# Editing a nanobody against a RelE/ParE family toxin

The target is a bacterial RelE/ParE family toxin from a type II toxin-antitoxin system, and the binder was a nanobody of 118 residues. Both chains are numbered sequentially, without antibody-specific numbering.

Target sequence: MMASNLIWEEEAIDDRADYFEWLYQQNPKAAEDADQYIEDTVDLLIENPFLGKDSEIVSGVRVLIIKGLSLNVYYQEGHGTVKVLRVLHQSRNIAKLI

Starting nanobody: QVQLVESGGGLVQPGGSLRLSCVASGFTSDSYVINWFRQAPGKEREFVAGVESYTGDTYYADSVKGRFTVSRDDAKNTVYLQMNSLKPEDTGVYYCKRHDLDEFLVLWGQGTQVTVSS

This is the structural model for those sequences.
Amino acid sequence: MMASNLIWEEEAIDDRADYFEWLYQQNPKAAEDADQYIEDTVDLLIENPFLGKDSEIVSGVRVLIIKGLSLNVYYQEGHGTVKVLRVLHQSRNIAKLI
Amino acid sequence: QVQLVESGGGLVQPGGSLRLSCVASGFTSDSYVINWFRQAPGKEREFVAGVESYTGDTYYADSVKGRFTVSRDDAKNTVYLQMNSLKPEDTGVYYCKRHDLDEFLVLWGQGTQVTVSS
Repeated sequence: MMASNLIWEEEAIDDRADYFEWLYQQNPKAAEDADQYIEDTVDLLIENPFLGKDSEIVSGVRVLIIKGLSLNVYYQEGHGTVKVLRVLHQSRNIAKLI
Repeated sequence: QVQLVESGGGLVQPGGSLRLSCVASGFTSDSYVINWFRQAPGKEREFVAGVESYTGDTYYADSVKGRFTVSRDDAKNTVYLQMNSLKPEDTGVYYCKRHDLDEFLVLWGQGTQVTVSS
């Protein structure tokens, strides 16, 4: 079932901006391409909110893996809304999310 | 060289059927999403139906559920959209979009026209 809307929580917006700024310092074009890819990949959740797998750590949280960027997108789905909670590098300490 | 080509559009009477094809070539990843979208004149492109390659799960917009079916022929690298019980509201240009989940690659086809008219 499709979502009726997708919301970026403030922490996820900050995560995305931090990743962009880090990459931009190294390669501005790569940063722009990666940011567009993040947007396009997260938008898949509108058409299929269950595309990510269940998190084993936090009940009700799903994870969509962006392998090419080594990023995990943590989100919730409920009542027709997808909420993007965090966008974290796969090496990050996930315990902060709990 | 990667390529994504739709075909199978045409003119059909209300209640009729069409099968659209989306043929992918040059892709090396087996991990993908293919979504069908359509666009009527003066309207935004809207989602119709899709498939995720890993599980084979198919999913549909409410407006087409029960009338449209997505299927795959992996030997031909083709995804089909079977459209039954067509209505004038289904008129538009139909696009397939492929999003490779392992590569930085999102590609749209050029579209195929579907016209449902009495």

The site ran along a target helix bearing Y37, D40, T41 and L44, with E47, N48 and L51 toward one end and the K67 to L69 loop alongside. The nanobody's CDR3 covered the helix and that loop, while CDR1, CDR2 and framework F47 met the stretch from L44 to L51. All structures and outcomes here came from computation, not experiment.

## F104L

When F104L was introduced, the predicted complex was far tighter. Leucine at this CDR3 position kept phenylalanine's contacts with target Y37, G68 and L69. Binder H99 gained a hydrogen bond to target Y37, and the backbone of binder L101 bonded to those of target K67 and G68. The smaller side chain probably let the loop settle closer. This variant became the running best.

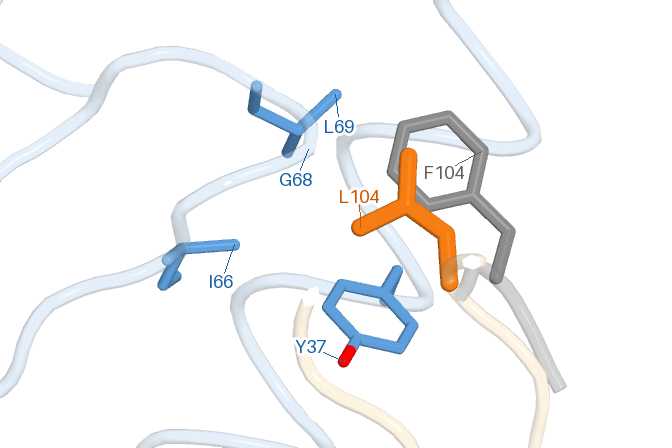
F104L near target Y37, I66, G68 and L69, with the old side chain gray, the new one orange and target residues blue. In every panel, a dashed line is a polar contact in that particular model; the discussion ignores those that don't recur across predictions.

## L101V

The predicted verdict on L101V was a badly impaired binder. Leucine's backbone had bonded to target K67 and G68, but valine gave no reliable pose. Being shorter and branched next to the backbone, it may have filled the space poorly or distorted CDR3.

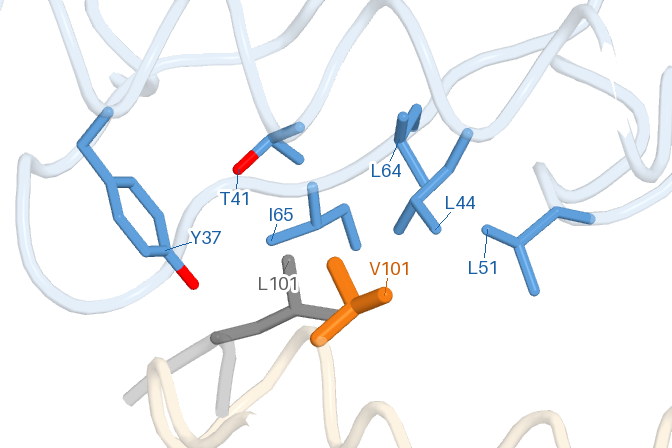
L101V near target T41, L44, L51 and L64.

## D102N

Computed binding was essentially unaltered by D102N. Asparagine still lay against target K67 but lost aspartate's salt bridge, suggesting that the charge pair added little. The running best kept D102.

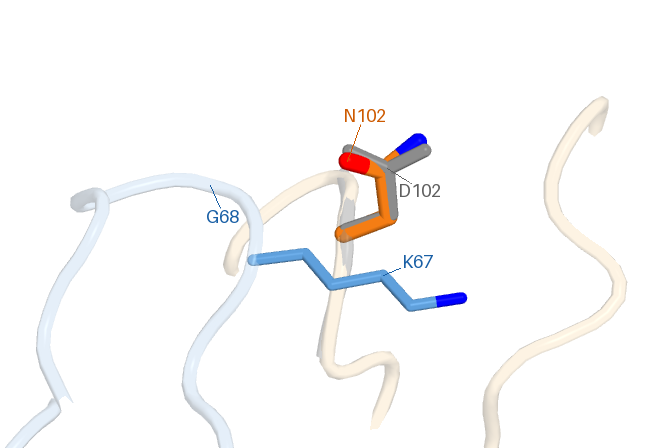
D102N beside target K67 and G68.

## H99Y

Our model estimated that H99Y greatly diminished binding. This CDR3 histidine had nestled against target Y37, D40, T41 and L44, hydrogen bonding to Y37 and T41. Tyrosine could not be docked with confidence, perhaps because it is longer and lacks histidine's ring nitrogens.

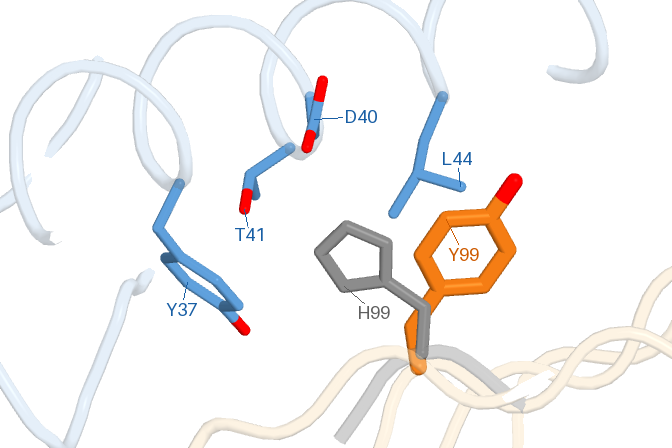
H99Y laid onto the earlier pose, with target Y37, D40, T41 and L44.

## L104Y

With L104Y, the predicted complex was far weaker. Leucine had fitted against target Y37, G68 and L69, whereas tyrosine left the binding pose uncertain. Restoring an aromatic ring, now with a hydroxyl, probably crowded this spot.

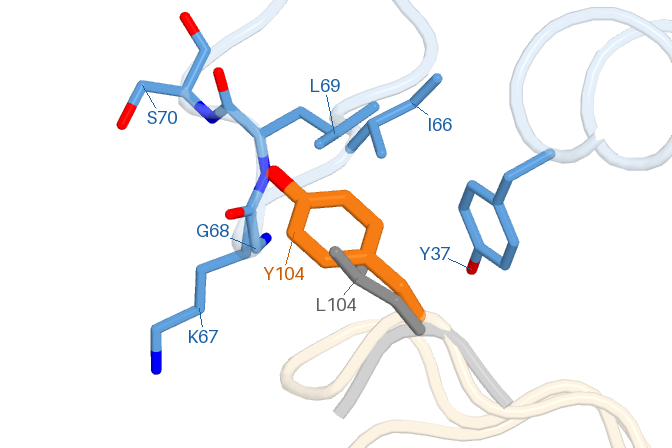
L104Y laid onto the earlier pose, with target Y37 and I66 through S70.

## Y59G

Y59G was judged a much poorer binder in the model. The CDR2 tyrosine had rested on target E47 and N48, and without its side chain no dependable pose emerged. The ring may have anchored this end of the interface.

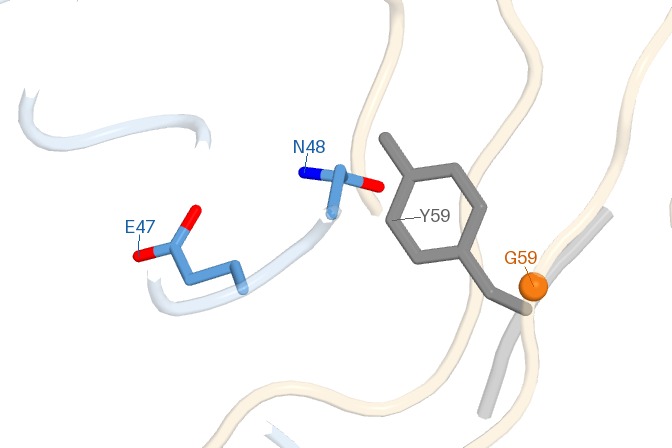
Y59G beside target E47 and N48.

## L104W

The computation for L104W gave far weaker binding. Tryptophan kept target Y37 and L69, left G68 and reached A30, D33 and A34. The backbone of binder E103 gained a hydrogen bond to target Y37, but binder H99 lost its bond there and L101 lost its backbone bonds to target K67 and G68. The bulky ring seemingly touched more surface at the expense of the loop's fit.

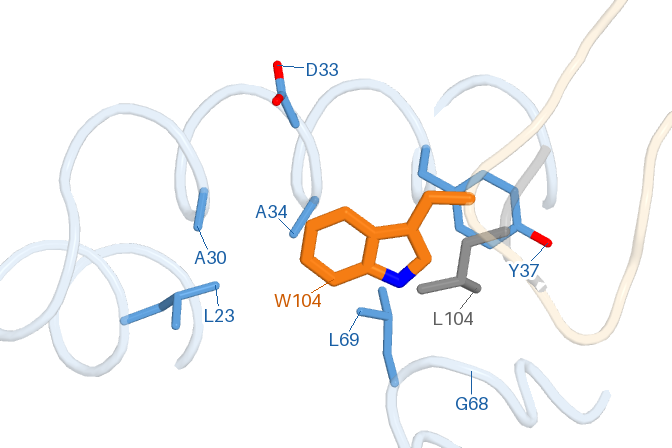
L104W among target A30, D33, A34, Y37 and L69.

## L104P

Our model estimated that L104P boosted binding. Proline touched only target Y37, giving up G68 and L69. Binder E103 gained a backbone hydrogen bond to target Y37, but H99 lost its bond to that residue, L101 its bond to target G68, and D102 its packing on target K67.

These contacts do not explain the gain, though proline may have stiffened CDR3 in a useful shape. This variant became the running best.

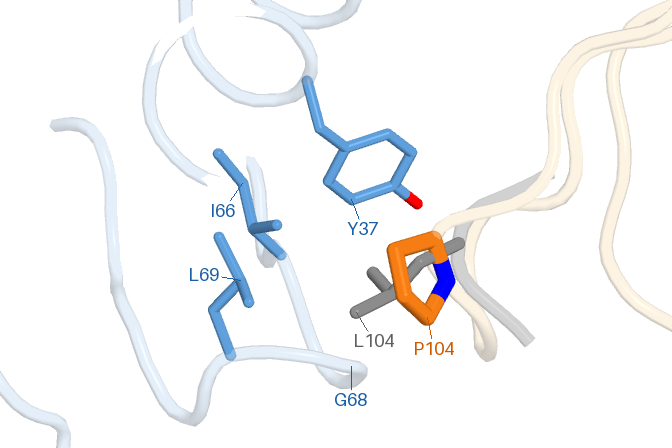
L104P near target Y37, I66, G68 and L69.

## Y59N

Once Y59N was introduced, the modelled complex was much weaker. Asparagine traded tyrosine's packing on target E47 and N48 for contact with M1 and hydrogen bonds to the backbone of M1 and E47. Binder F37 also met target E47. As with glycine, losing the broad ring seemed costly, and new polar bonds did not compensate.

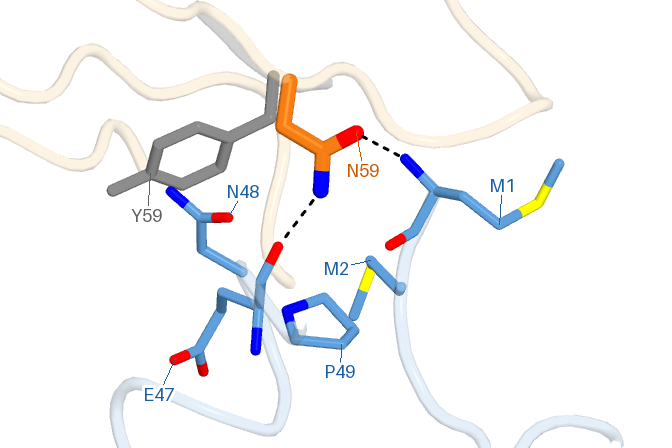
Y59N near target M1, M2, E47 and N48.

## L101F

For L101F, the predicted verdict was an improved binder. Leucine had offered a backbone bond to target K67. Phenylalanine bonded to the G68 backbone instead and packed against target T41, L44 and L64, apparently filling a largely nonpolar hollow between helix and strand. Binder P104 picked up target L69, while E103 lost its bond to target Y37. The edit joined P104 in the running best.

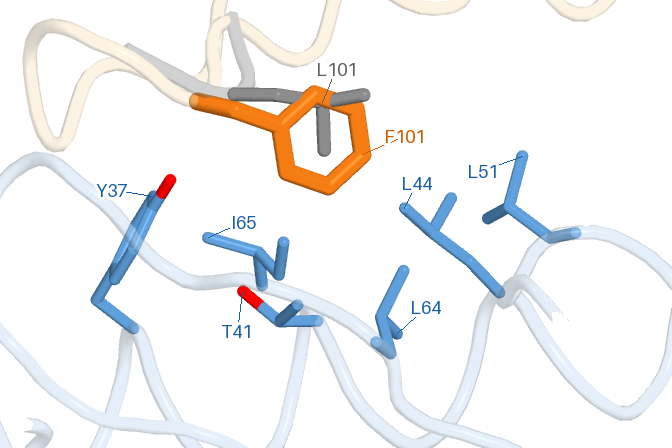
L101F among target T41, L44, L51 and L64.

## F101Q

Computed binding was far weaker with F101Q. The ring's packing on target T41, L44 and L64 gave way to a complex that could not be modelled reliably. A polar amide is probably a poor match for those leucines. Together with valine, this suggested that the position needs both reach and hydrophobicity.

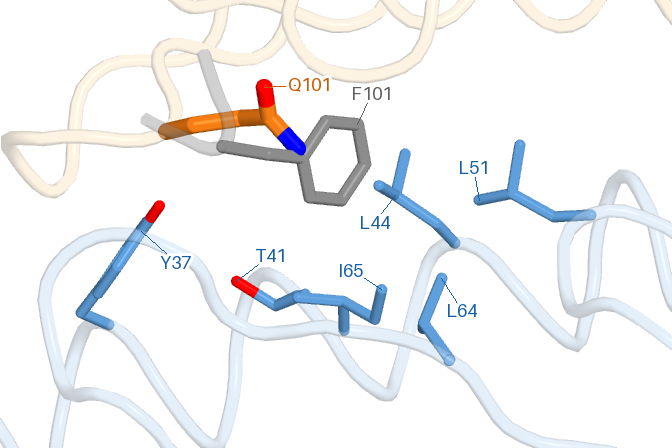
F101Q near target T41, L44, L51 and L64.

## I34M

By our model's estimate, I34M left binding about the same. Neither side chain at this CDR1 position made steady contact with the target, although binder H99 regained its hydrogen bond to target Y37. The edit was not kept.

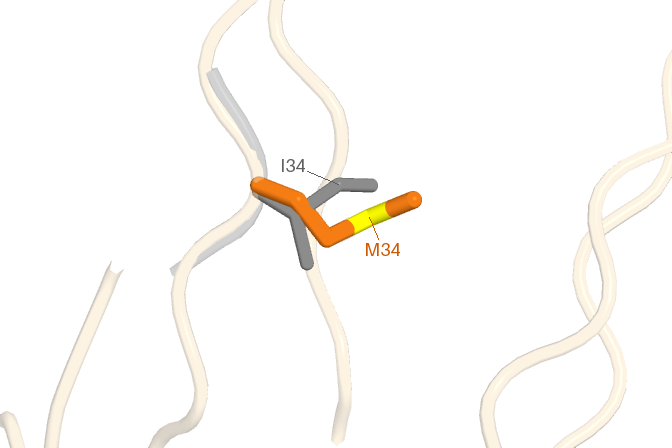
I34M, with no target residue close enough to draw.

## P104V

When P104V was introduced, the predicted complex was much as before. Valine kept proline's contacts with target Y37 and L69 and added G68. Binder H99 bonded to target Y37, while F101 lost contact with target T41. Compact, nonpolar character may therefore matter more here than proline's rigidity. The running best retained proline.

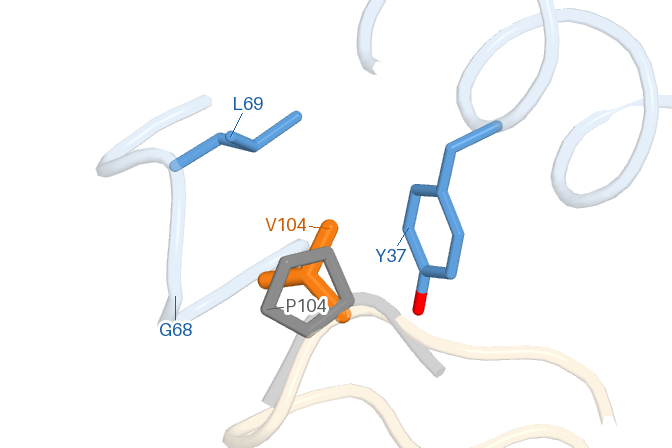
P104V beside target Y37, G68 and L69.

## L105V

L105V came out of the model as an equivalent binder. Both residues only grazed target Y37, so shortening this CDR3 side chain probably gave up little, even though binder P104 slipped off target L69. Leucine stayed.

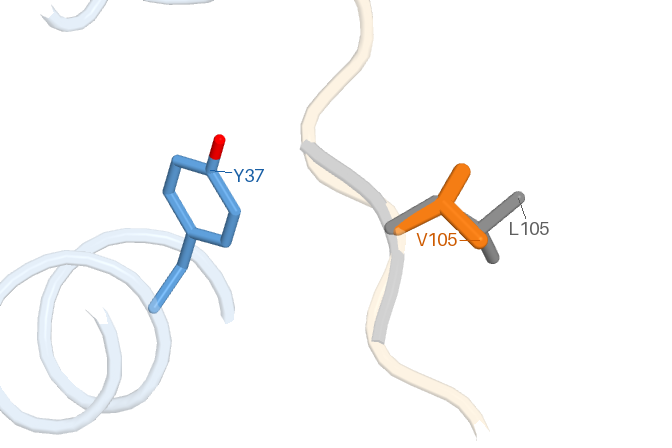
L105V near target Y37.

## V106I

The computation for V106I showed no real change in binding. Isoleucine kept valine's packing on target Y37 and extended to D40, but an extra carbon beside an acidic residue presumably offered little. The edit was not carried forward.

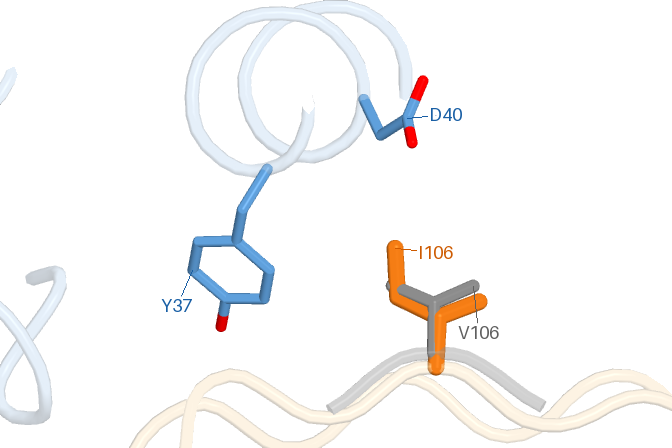
V106I beside target Y37 and D40.

## L105S

Our model estimated that L105S made little difference to binding. Serine, like leucine, merely brushed target Y37, and the position evidently did not need to be hydrophobic. Binder H99 bonded to target Y37, P104 reached target G68 and V106 reached target D40, while F101 lost target T41. The running best was unchanged.

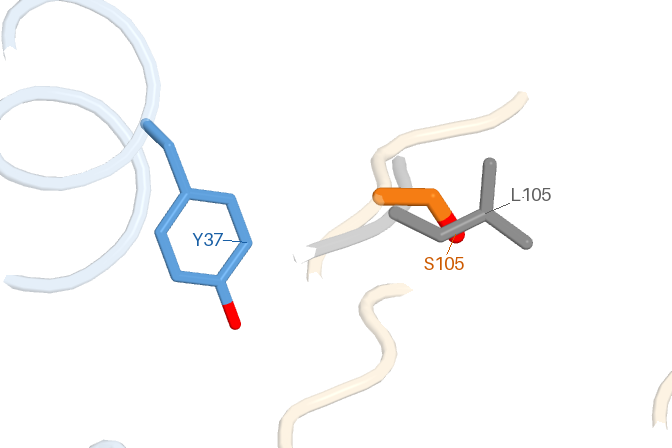
L105S near target Y37.

## L105G

With L105G, the predicted complex was weaker. Contact with target Y37 remained marginal, while binder H99 gained a bond to it and P104 touched target G68, none of which explains the decline. Since valine and serine were tolerated, glycine may have made CDR3 too flexible.

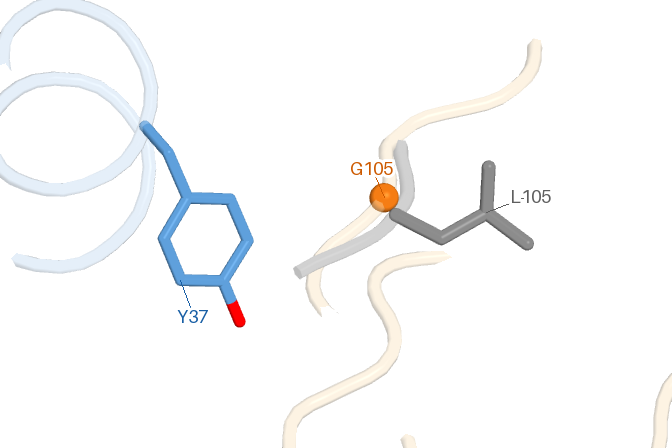
L105G near target Y37.

## K97T

The predicted verdict on K97T was a severely impaired binder. This lysine at the base of CDR3 had hardly touched target L44, yet threonine yielded no trustworthy pose. So slight a contact cannot readily account for that, and the lysine may instead have supported the loop's shape.

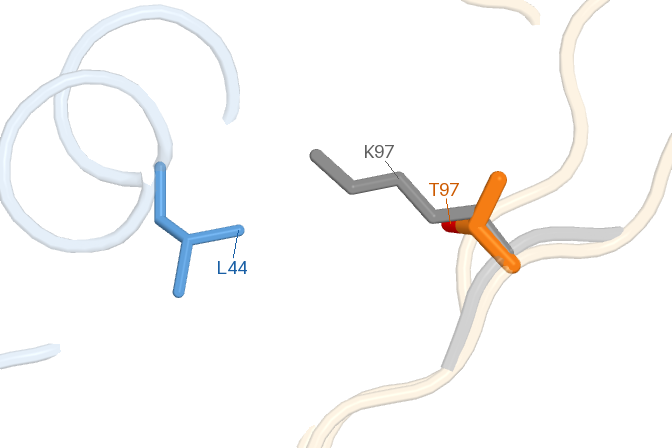
K97T laid onto the earlier pose, with target L44.

## P104K

Computed binding fell sharply with P104K. Proline had sat against target Y37 and L69, but lysine produced no convincing placement. A long, charged side chain probably suited this nonpolar spot poorly, particularly with target K67 nearby.

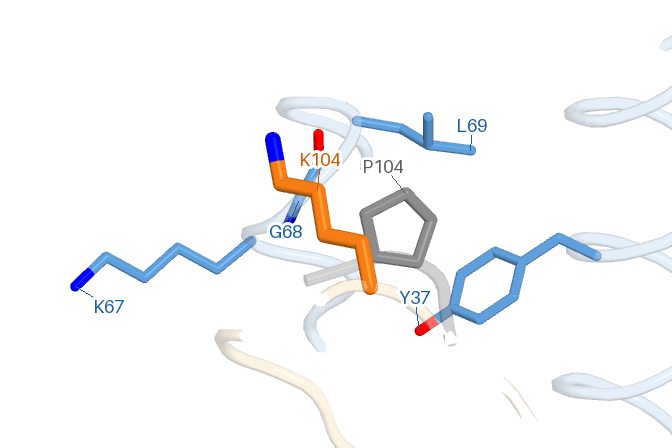
P104K laid onto the earlier pose, with target Y37, K67, G68 and L69.

## The final design

The best design overall carried L101F+F104P, with position 104 having passed through leucine. It was predicted to bind far better than the starting nanobody, and its interface was modelled with confidence.

Final nanobody: QVQLVESGGGLVQPGGSLRLSCVASGFTSDSYVINWFRQAPGKEREFVAGVESYTGDTYYADSVKGRFTVSRDDAKNTVYLQMNSLKPEDTGVYYCKRHDFDEPLVLWGQGTQVTVSS

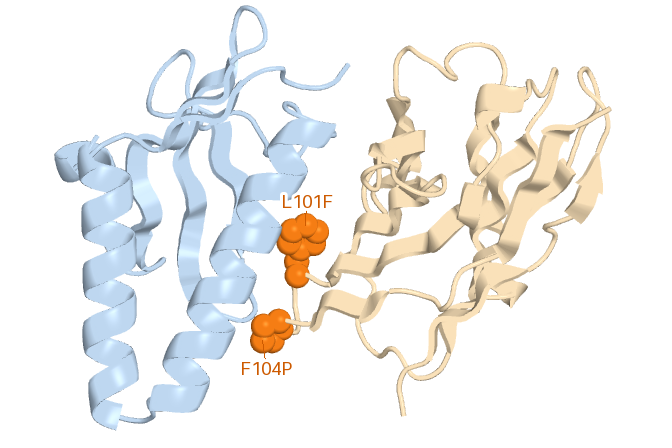
The whole final complex, with the target pale blue, the binder pale orange and the side chains that differ from the start as orange spheres.

## What this target wants from a binder

The predictions favored a large hydrophobic side chain at binder position 101, packed against target T41, L44 and L64. Phenylalanine did best, ahead of leucine, while valine and glutamine did poorly. At binder position 104, beside target Y37 and L69, they favored something compact and nonpolar, such as proline or valine, and disfavored aromatic rings and lysine.

They also favored keeping binder H99 on the helix with its hydrogen bond to target T41, binder Y59 against target E47 and N48, and binder K97 at the base of CDR3. Binder V33, F47, E52 and D100 made contacts too but were never varied. Positions 34, 102, 105 and 106 tolerated modest edits, although glycine at 105 was disfavored. Across these models, added contacts alone were a poor guide, and what seemed to count was filling the nonpolar hollow without crowding or loosening CDR3.